Interviewer: Which surface of the target does this nanobody cover?

Designer: The target is a RelE/StbE family mRNA interferase toxin from a type II toxin-antitoxin system. The binder covers a largely hydrophobic patch of strands and the neighbouring lysine-rich loops. Every structure and binding outcome here is computed, with nothing measured.

Interviewer: These are the sequences, each numbered sequentially, with no antibody numbering scheme.

Target: MQVSFSPQFIRLFRKLPSALQEEALEKIEVFKDASNHQQLKVHKLKGELKNCYSFSVNYQYRILFLYFDKRKTEAVLLTVGDHDVYRGQ

Starting binder: EVQLVESGGGLVQAGGSLRLSCAASGFTFSDAVMGWYRQAPGKQRVVVASIIGTTIIEYSNSVKGRFTISRDNAKNTVYLQMNSLKPEDTAVYYCAKGEDGLTMEYPSNVDYWGQGTQVTVSS

Folding the sequences together gives this model.
Amino acid sequence: MQVSFSPQFIRLFRKLPSALQEEALEKIEVFKDASNHQQLKVHKLKGELKNCYSFSVNYQYRILFLYFDKRKTEAVLLTVGDHDVYRGQ
Amino acid sequence: EVQLVESGGGLVQAGGSLRLSCAASGFTFSDAVMGWYRQAPGKQRVVVASIIGTTIIEYSNSVKGRFTISRDNAKNTVYLQMNSLKPEDTAVYYCAKGEDGLTMEYPSNVDYWGQGTQVTVSS
């Protein structure tokens, strides 16, 4: 599947430490293969952000995303962060 | 049963400001992806801004830095503050409720549209 980056994602990504940037890029490549989505814990969020999906970068960091359509062949990454992922300015 | 009612459009001089409002009913507003689209004469309807919750906000490049989307969940209302308006911003502006899990990038991902409000920016 294809992945694109929102401007907000790019801004938040650039603020991450370089080791975490590398780890996030590795997980983004893994995410492009839908057969890996269970191991990345891809799921729809609950509560205030229940319109978004997320996948794990590691035990602490997640990436939030949306699909471009119901075919789920392309995703746009929205934010990356830890416990405050919806506060990602 | 779903209704989206825009207001606040009108005629304004270049460099001026307008604030659009969209009153929503018929769905759980706080859970919804909301956005503003615009359609200039002879052009396709395109996304201007979108908001998920209160913190996940996206703007088109043409309005970034000039427009601000916000929402008031207590009033079931989404806003678009438009500053430093240009003649190129002249369009009908539509409030939109997006489909869960999908980007607002494509109009086909919109569940419900408002009727639109005209914004005209004179030079």

The reference is the best design so far, initially this one. In its CDR3, Tyr106 rests against target Phe68. What does Y106F do?

Designer: Predicted affinity holds steady, so the reference stays. Phenylalanine keeps the Phe68 contact, suggesting that the hydroxyl contributes little.

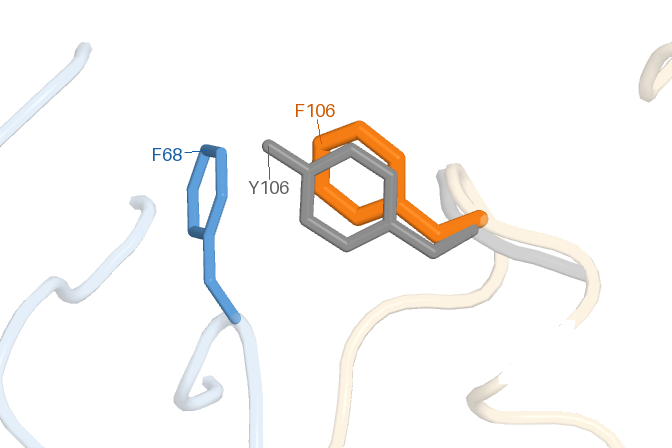
Y106F beside target Phe68, with the old side chain gray, the new one orange and the target residue blue. The close-ups each come from a single predicted structure, whose polar contacts are dashed; a bond that most other predictions lack is treated as absent in the text.

Interviewer: In CDR2, Glu58 hydrogen-bonds to target Ser6. What about E58D?

Designer: The prediction is about level, and Glu58 stays. The shorter aspartate makes no lasting target contact, so that hydrogen bond seems dispensable.

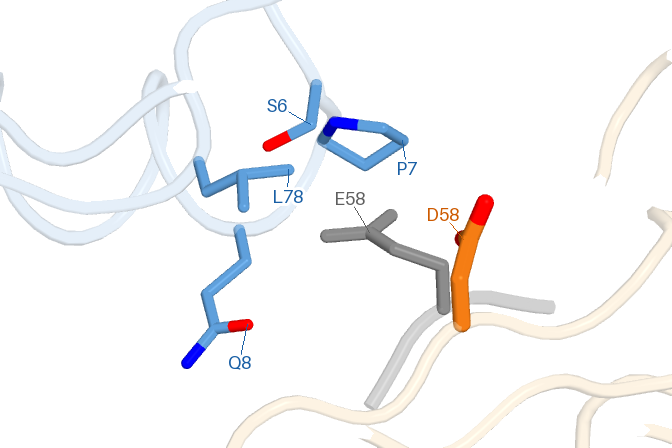
E58D with target Ser6, Pro7, Gln8 and Leu78.

Interviewer: Its neighbour Ile57 only grazes target Gln8. How does I57E fare?

Designer: It is predicted to bind worse. The variant has no reliably modelled placement on the target, so contacts cannot explain why.

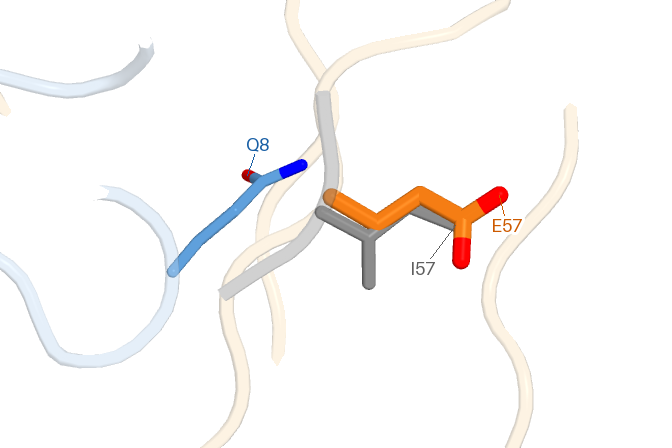
I57E beside target Gln8.

Interviewer: Asp31 in CDR1 forms a salt bridge with target Lys50 and a backbone hydrogen bond to Asn51. Thr103 in CDR3 sits against target Leu66, Phe68 and Val76, pairing backbones with Tyr67. What about D31E/T103V?

Designer: Predicted affinity rises, and this becomes the reference. Both positions keep their contacts, and binder Asn73 gains a hydrogen bond to target Glu48. Valine replaces a hydroxyl with a methyl, which plausibly suits the hydrophobic patch, but neither swap can be credited alone.

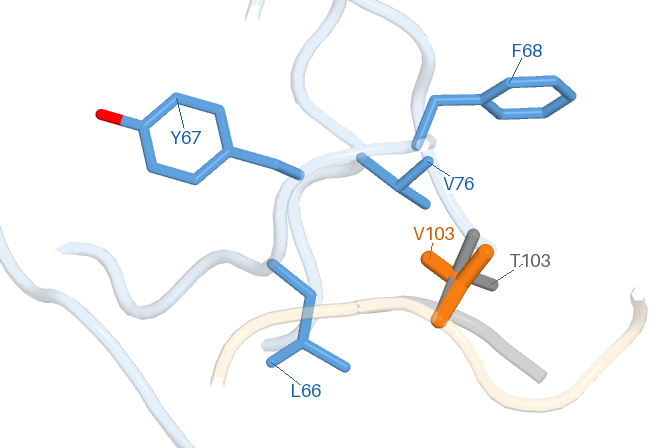
T103V with target Leu66, Tyr67, Phe68 and Val76.

Interviewer: Asp100 in CDR3 makes a salt bridge with target Lys44 and touches Asn51. What happens with D100L?

Designer: That is a predicted loss. Leucine still touches Asn51 but cannot pair with the lysine's charge, which is the likely cost.

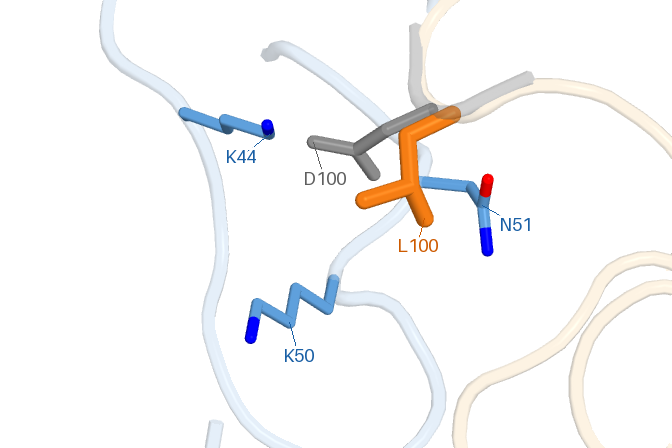
D100L with target Lys44, Lys50 and Asn51.

Interviewer: Binder Tyr106 still lies against target Phe68. And Y106V?

Designer: This variant is predicted to bind far more tightly and becomes the reference. Valine also touches Phe68, so the contacts don't explain the gain. Perhaps a small, branched side chain lets the loop settle more comfortably.

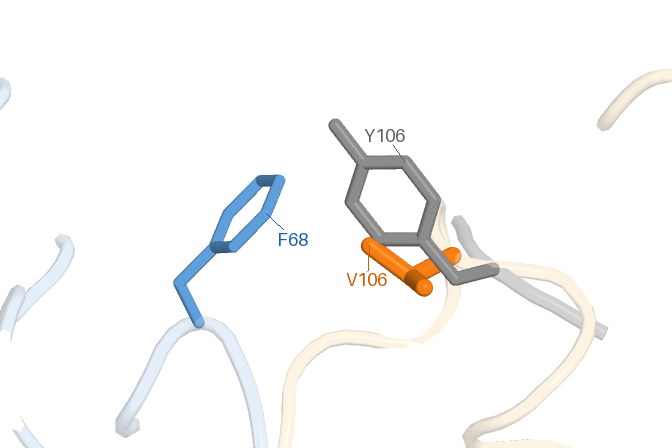
Y106V beside target Phe68.

Interviewer: Gly53 in CDR2 just brushes target Glu48 and Leu49. What does G53L give?

Designer: It comes out behind in the prediction. Leucine presses against both, and binder Glu31 reaches target Gly47. However, binder Ile52 loses target Leu66, while binder Ile57 and Glu58 lose hydrogen bonds to target Gln8. The added bulk probably displaces CDR2.

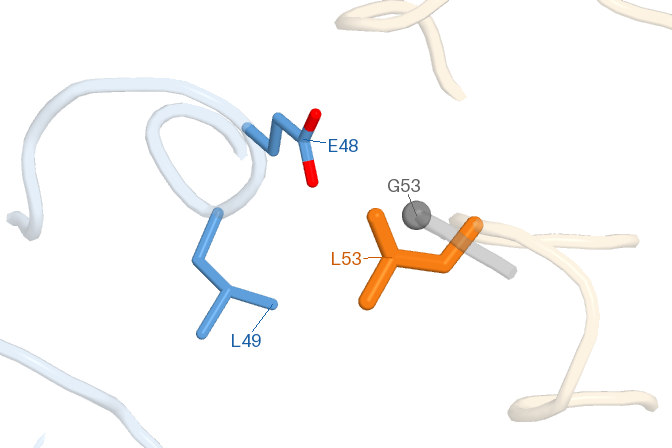
G53L with target Glu48 and Leu49.

Interviewer: In this reference, binder Glu58 hydrogen-bonds to target Ser6 and the Gln8 backbone. What about E58Y?

Designer: Predicted binding hardly changes, and the swap is not kept. Tyrosine finds no stable partner, while binder Asp100 trades its contact with target Asn51 for a salt bridge to Lys50. Position 58 again looks tolerant.

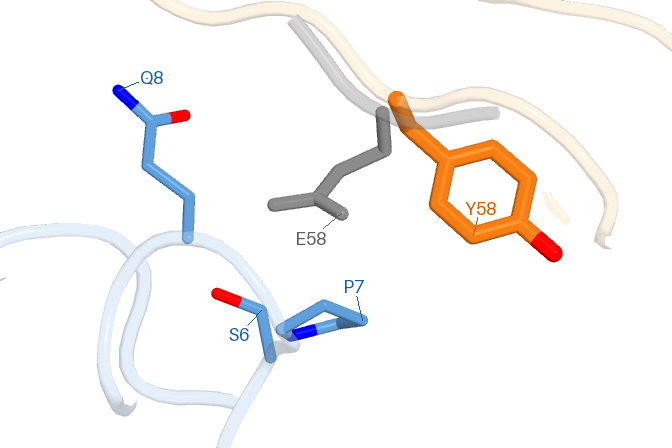
E58Y with target Ser6, Pro7 and Gln8.

Interviewer: Val33 in CDR1 leans on target Asn51. How does V33L do?

Designer: It comes out ahead in the prediction and is carried forward. Leucine keeps that contact, binder Glu31 gains target Gly47, and binder Ile52 gains target Leu49 and Asn51, though binder Asp100 leaves Asn51. The longer side chain may improve the fit around this target loop.

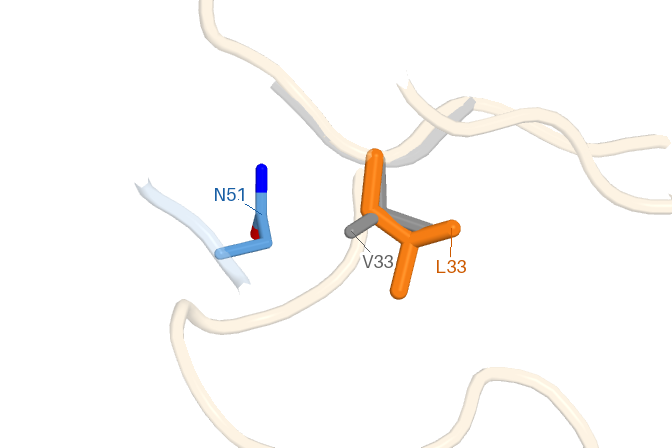
V33L beside target Asn51.

Interviewer: Binder Glu31 now engages target Gly47, Lys50 and Asn51, while Leu102 in CDR3 lies against target Tyr67, Asp69 and Lys70. What about E31T/L102I?

Designer: Predicted affinity falls sharply. Thr31 touches target Glu48 instead of Gly47, Ile102 misses Tyr67, and Lys50 loses its salt bridges to binder positions 31 and 100. Binder Ile52 also loses contacts, although some appear elsewhere. Lost charge pairing and altered branching could both matter.

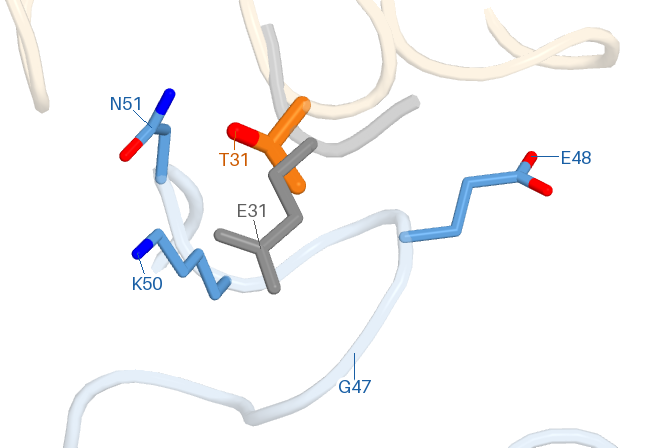
E31T with target Gly47, Glu48, Lys50 and Asn51.

Interviewer: Gly101 in CDR3 makes backbone-to-backbone hydrogen bonds with target Asn51 and Tyr67. What does G101N do?

Designer: It is predicted to bind more weakly. Asparagine keeps those bonds, adds others to Asn51 and touches target Tyr53. But binder Leu33 and Ile52 come away from Asn51, and binder Asp100 loses its bridge to target Lys44. Making room for a side chain seems to disturb the neighbours.

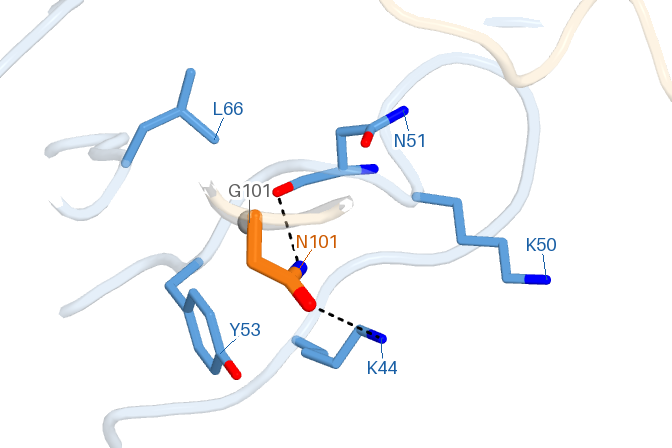
G101N with target Lys44, Asn51 and Tyr53 among the surrounding residues.

Interviewer: G101L/S108R changes that same glycine along with CDR3's Ser108, which has no consistent target contact. What follows?

Designer: A predicted loss. Leu101 keeps the backbone bonds and meets target Lys44, Asn51, Cys52 and Tyr53, while Arg108 skims target Asp69. Again binder Asp100 loses its Lys44 bridge and binder Ile52 loses Asn51. That suggests crowding at 101, although the arginine may contribute.

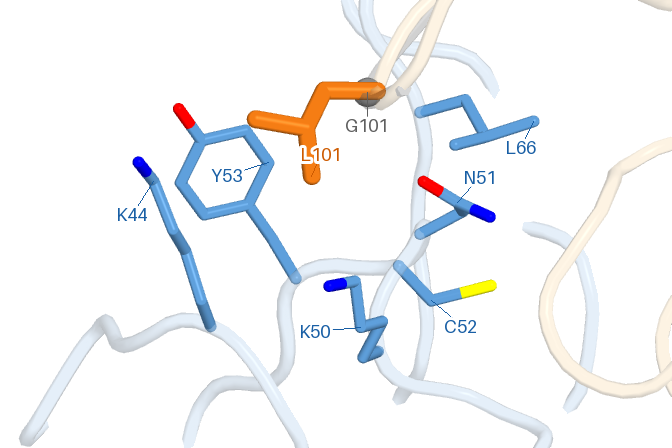
G101L with target Lys44, Lys50, Asn51, Cys52, Tyr53 and Leu66.

Interviewer: Binder Leu33 rests on target Asn51. And L33P?

Designer: The variant is predicted to bind worse. Proline still touches Asn51, but binder Glu31 loses its backbone bond there and its contact with target Gly47, and binder Ile52 loses target Leu49. Proline's constrained backbone may reshape CDR1.

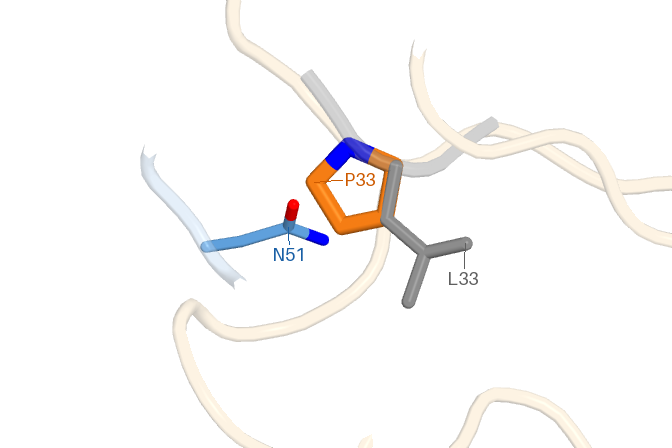
L33P beside target Asn51.

Interviewer: Binder Leu102 spans target Tyr67, Asp69 and Lys70. What about L102K?

Designer: Predicted affinity falls. Lysine keeps Asp69 and Lys70 but misses Tyr67, and binder Glu99 loses its salt bridge to Lys70. A positive charge beside that lysine is probably unwelcome, and losing Tyr67 may hurt too.

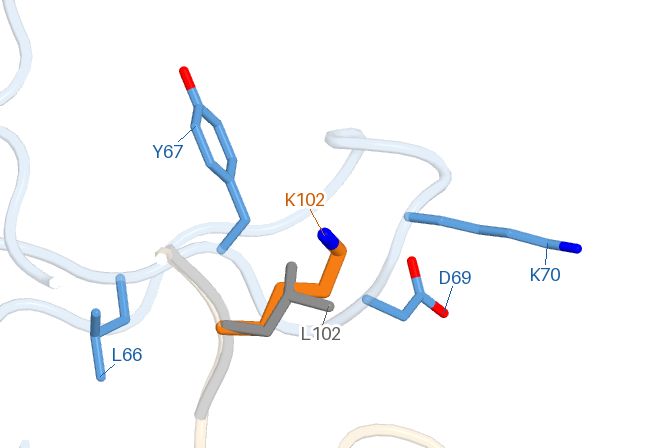
L102K with target Leu66, Tyr67, Asp69 and Lys70.

Interviewer: Thr55 in CDR2 bonds through its backbone to target Gln8, and binder Asp100 now bridges target Lys44 and Lys50. How does T55S/D100E compare?

Designer: It roughly ties in the prediction, so the reference stands. Serine preserves the backbone bond. Glu100 touches target Lys44, Lys50 and Asn51, with a salt bridge only to Lys44. Either acid may serve if that bridge survives.

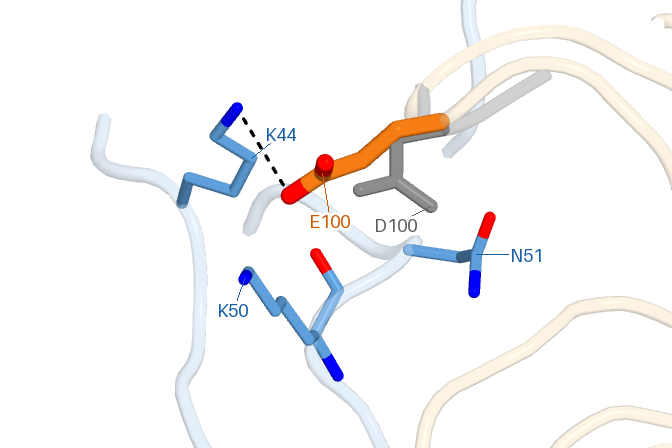
D100E with target Lys44, Lys50 and Asn51.

Interviewer: Binder Val103 nestles against target Leu66, Phe68 and Val76. What does V103I change?

Designer: Predicted affinity is about the same, and valine stays. Isoleucine keeps those contacts and the backbone pairing with target Tyr67, although binder Ile52 loses target Asn51 and binder Glu105 loses Phe68. The patch apparently accepts an extra carbon without rewarding it.

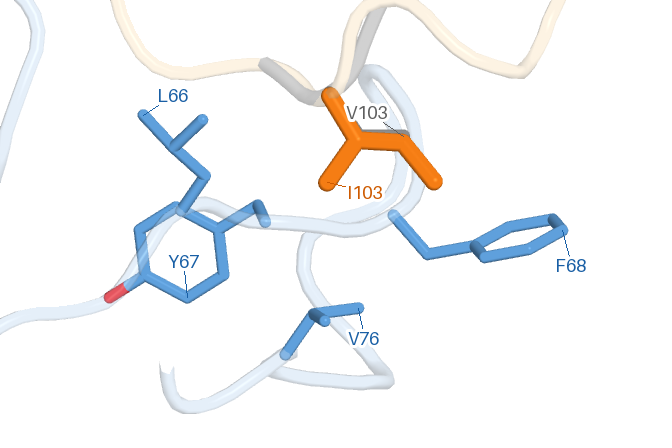
V103I with target Leu66, Tyr67, Phe68 and Val76.

Interviewer: With binder Glu31 on target Gly47, Lys50 and Asn51, and binder Leu102 on target Tyr67, Asp69 and Lys70, what about E31D/L102I?

Designer: That is a large predicted loss. Asp31 keeps the Lys50 bridge but shifts from Gly47 to target Glu48, and Ile102 misses Tyr67. Binder Leu33 and Ile52 lose Asn51, and binder Asp100 loses its Lys50 bridge. Both variants with L102I fare badly, which casts suspicion on it, but both also replace Glu31.

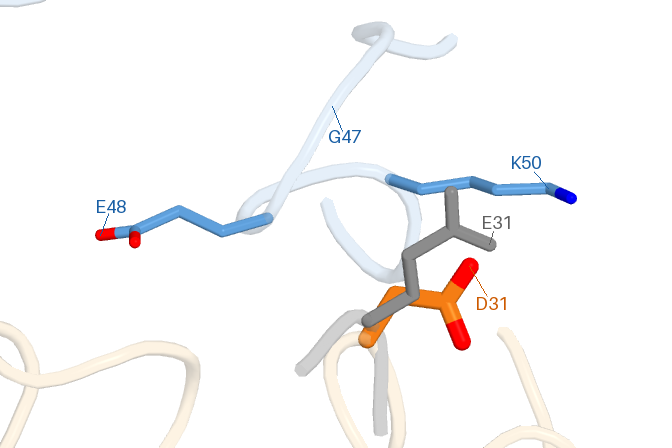
E31D with target Gly47, Glu48 and Lys50.

Interviewer: E31D/V103S changes that same glutamate and the valine lying on target Leu66, Phe68 and Val76. How does it fare?

Designer: It is predicted to bind more weakly. Asp31 touches target Glu48 and Lys50 without a salt bridge, and binder Thr54 gains a backbone bond to Glu48. Ser103 keeps its backbone pairing and Phe68, but loses Leu66 and Val76. A small polar residue probably covers this patch poorly, though either swap could be responsible.

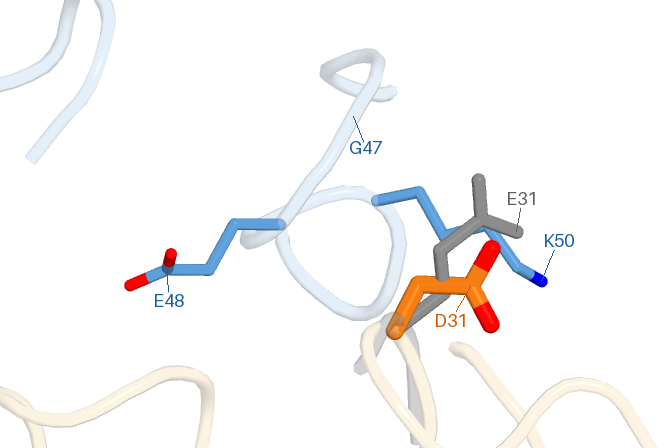
E31D near target Gly47, Glu48 and Lys50.

Interviewer: Binder Leu33 contacts target Asn51, which Gly98 in CDR3 scarcely reaches. What about L33V/G98E?

Designer: It comes out far behind in the prediction. Val33 keeps Asn51, and Glu98 finds no lasting partner. The contacts that binder Glu31 and Ile52 gain with Leu33 disappear. Undoing V33L likely explains part of the loss, and its size suggests that glutamate also fits poorly at 98.

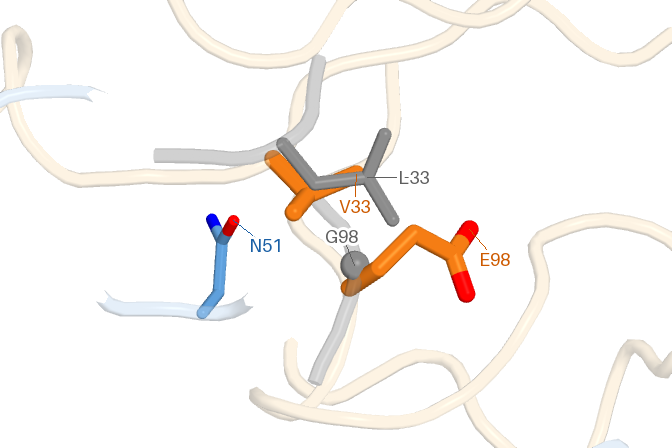
L33V/G98E beside target Asn51.

Interviewer: Which design is best overall?

Designer: The one carrying D31E/V33L/T103V/Y106V. It is predicted to bind far better than the start, with a confidently modelled interface.

Final binder: EVQLVESGGGLVQAGGSLRLSCAASGFTFSEALMGWYRQAPGKQRVVVASIIGTTIIEYSNSVKGRFTISRDNAKNTVYLQMNSLKPEDTAVYYCAKGEDGLVMEVPSNVDYWGQGTQVTVSS

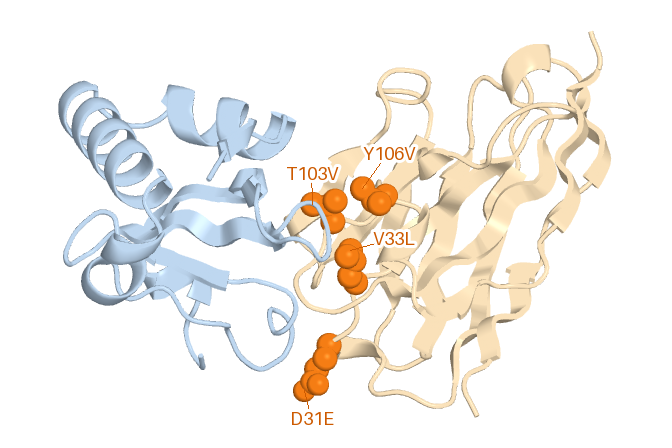
The final complex, with the target pale blue, the binder pale orange and side chains that differ from the start as orange spheres.

Interviewer: What does this target want from a binder?

Designer: The predictions favor a CDR3 that pairs backbones with target Asn51 and Tyr67, using glycine at 101. They favor leucine at 102 to reach Tyr67, valine or isoleucine at 103 over target Leu66, Phe68 and Val76, and valine rather than an aromatic ring at 106.

Around that core, they favor acids facing the target's lysines: binder Glu31 at Lys50, Glu99 at Lys70, and aspartate or glutamate at 100 beside Lys44. Binder Leu33 and Ile52 supply nonpolar packing against the target's Asn51 loop, while binder position 58 is tolerant.

They disfavor bulk at binder glycines 53 and 101, proline at 33, leucine at 100, lysine at 102, and glutamate at 57 and probably 98. In these predictions, extra contacts from a larger side chain tend not to pay when they pull its neighbours off the target.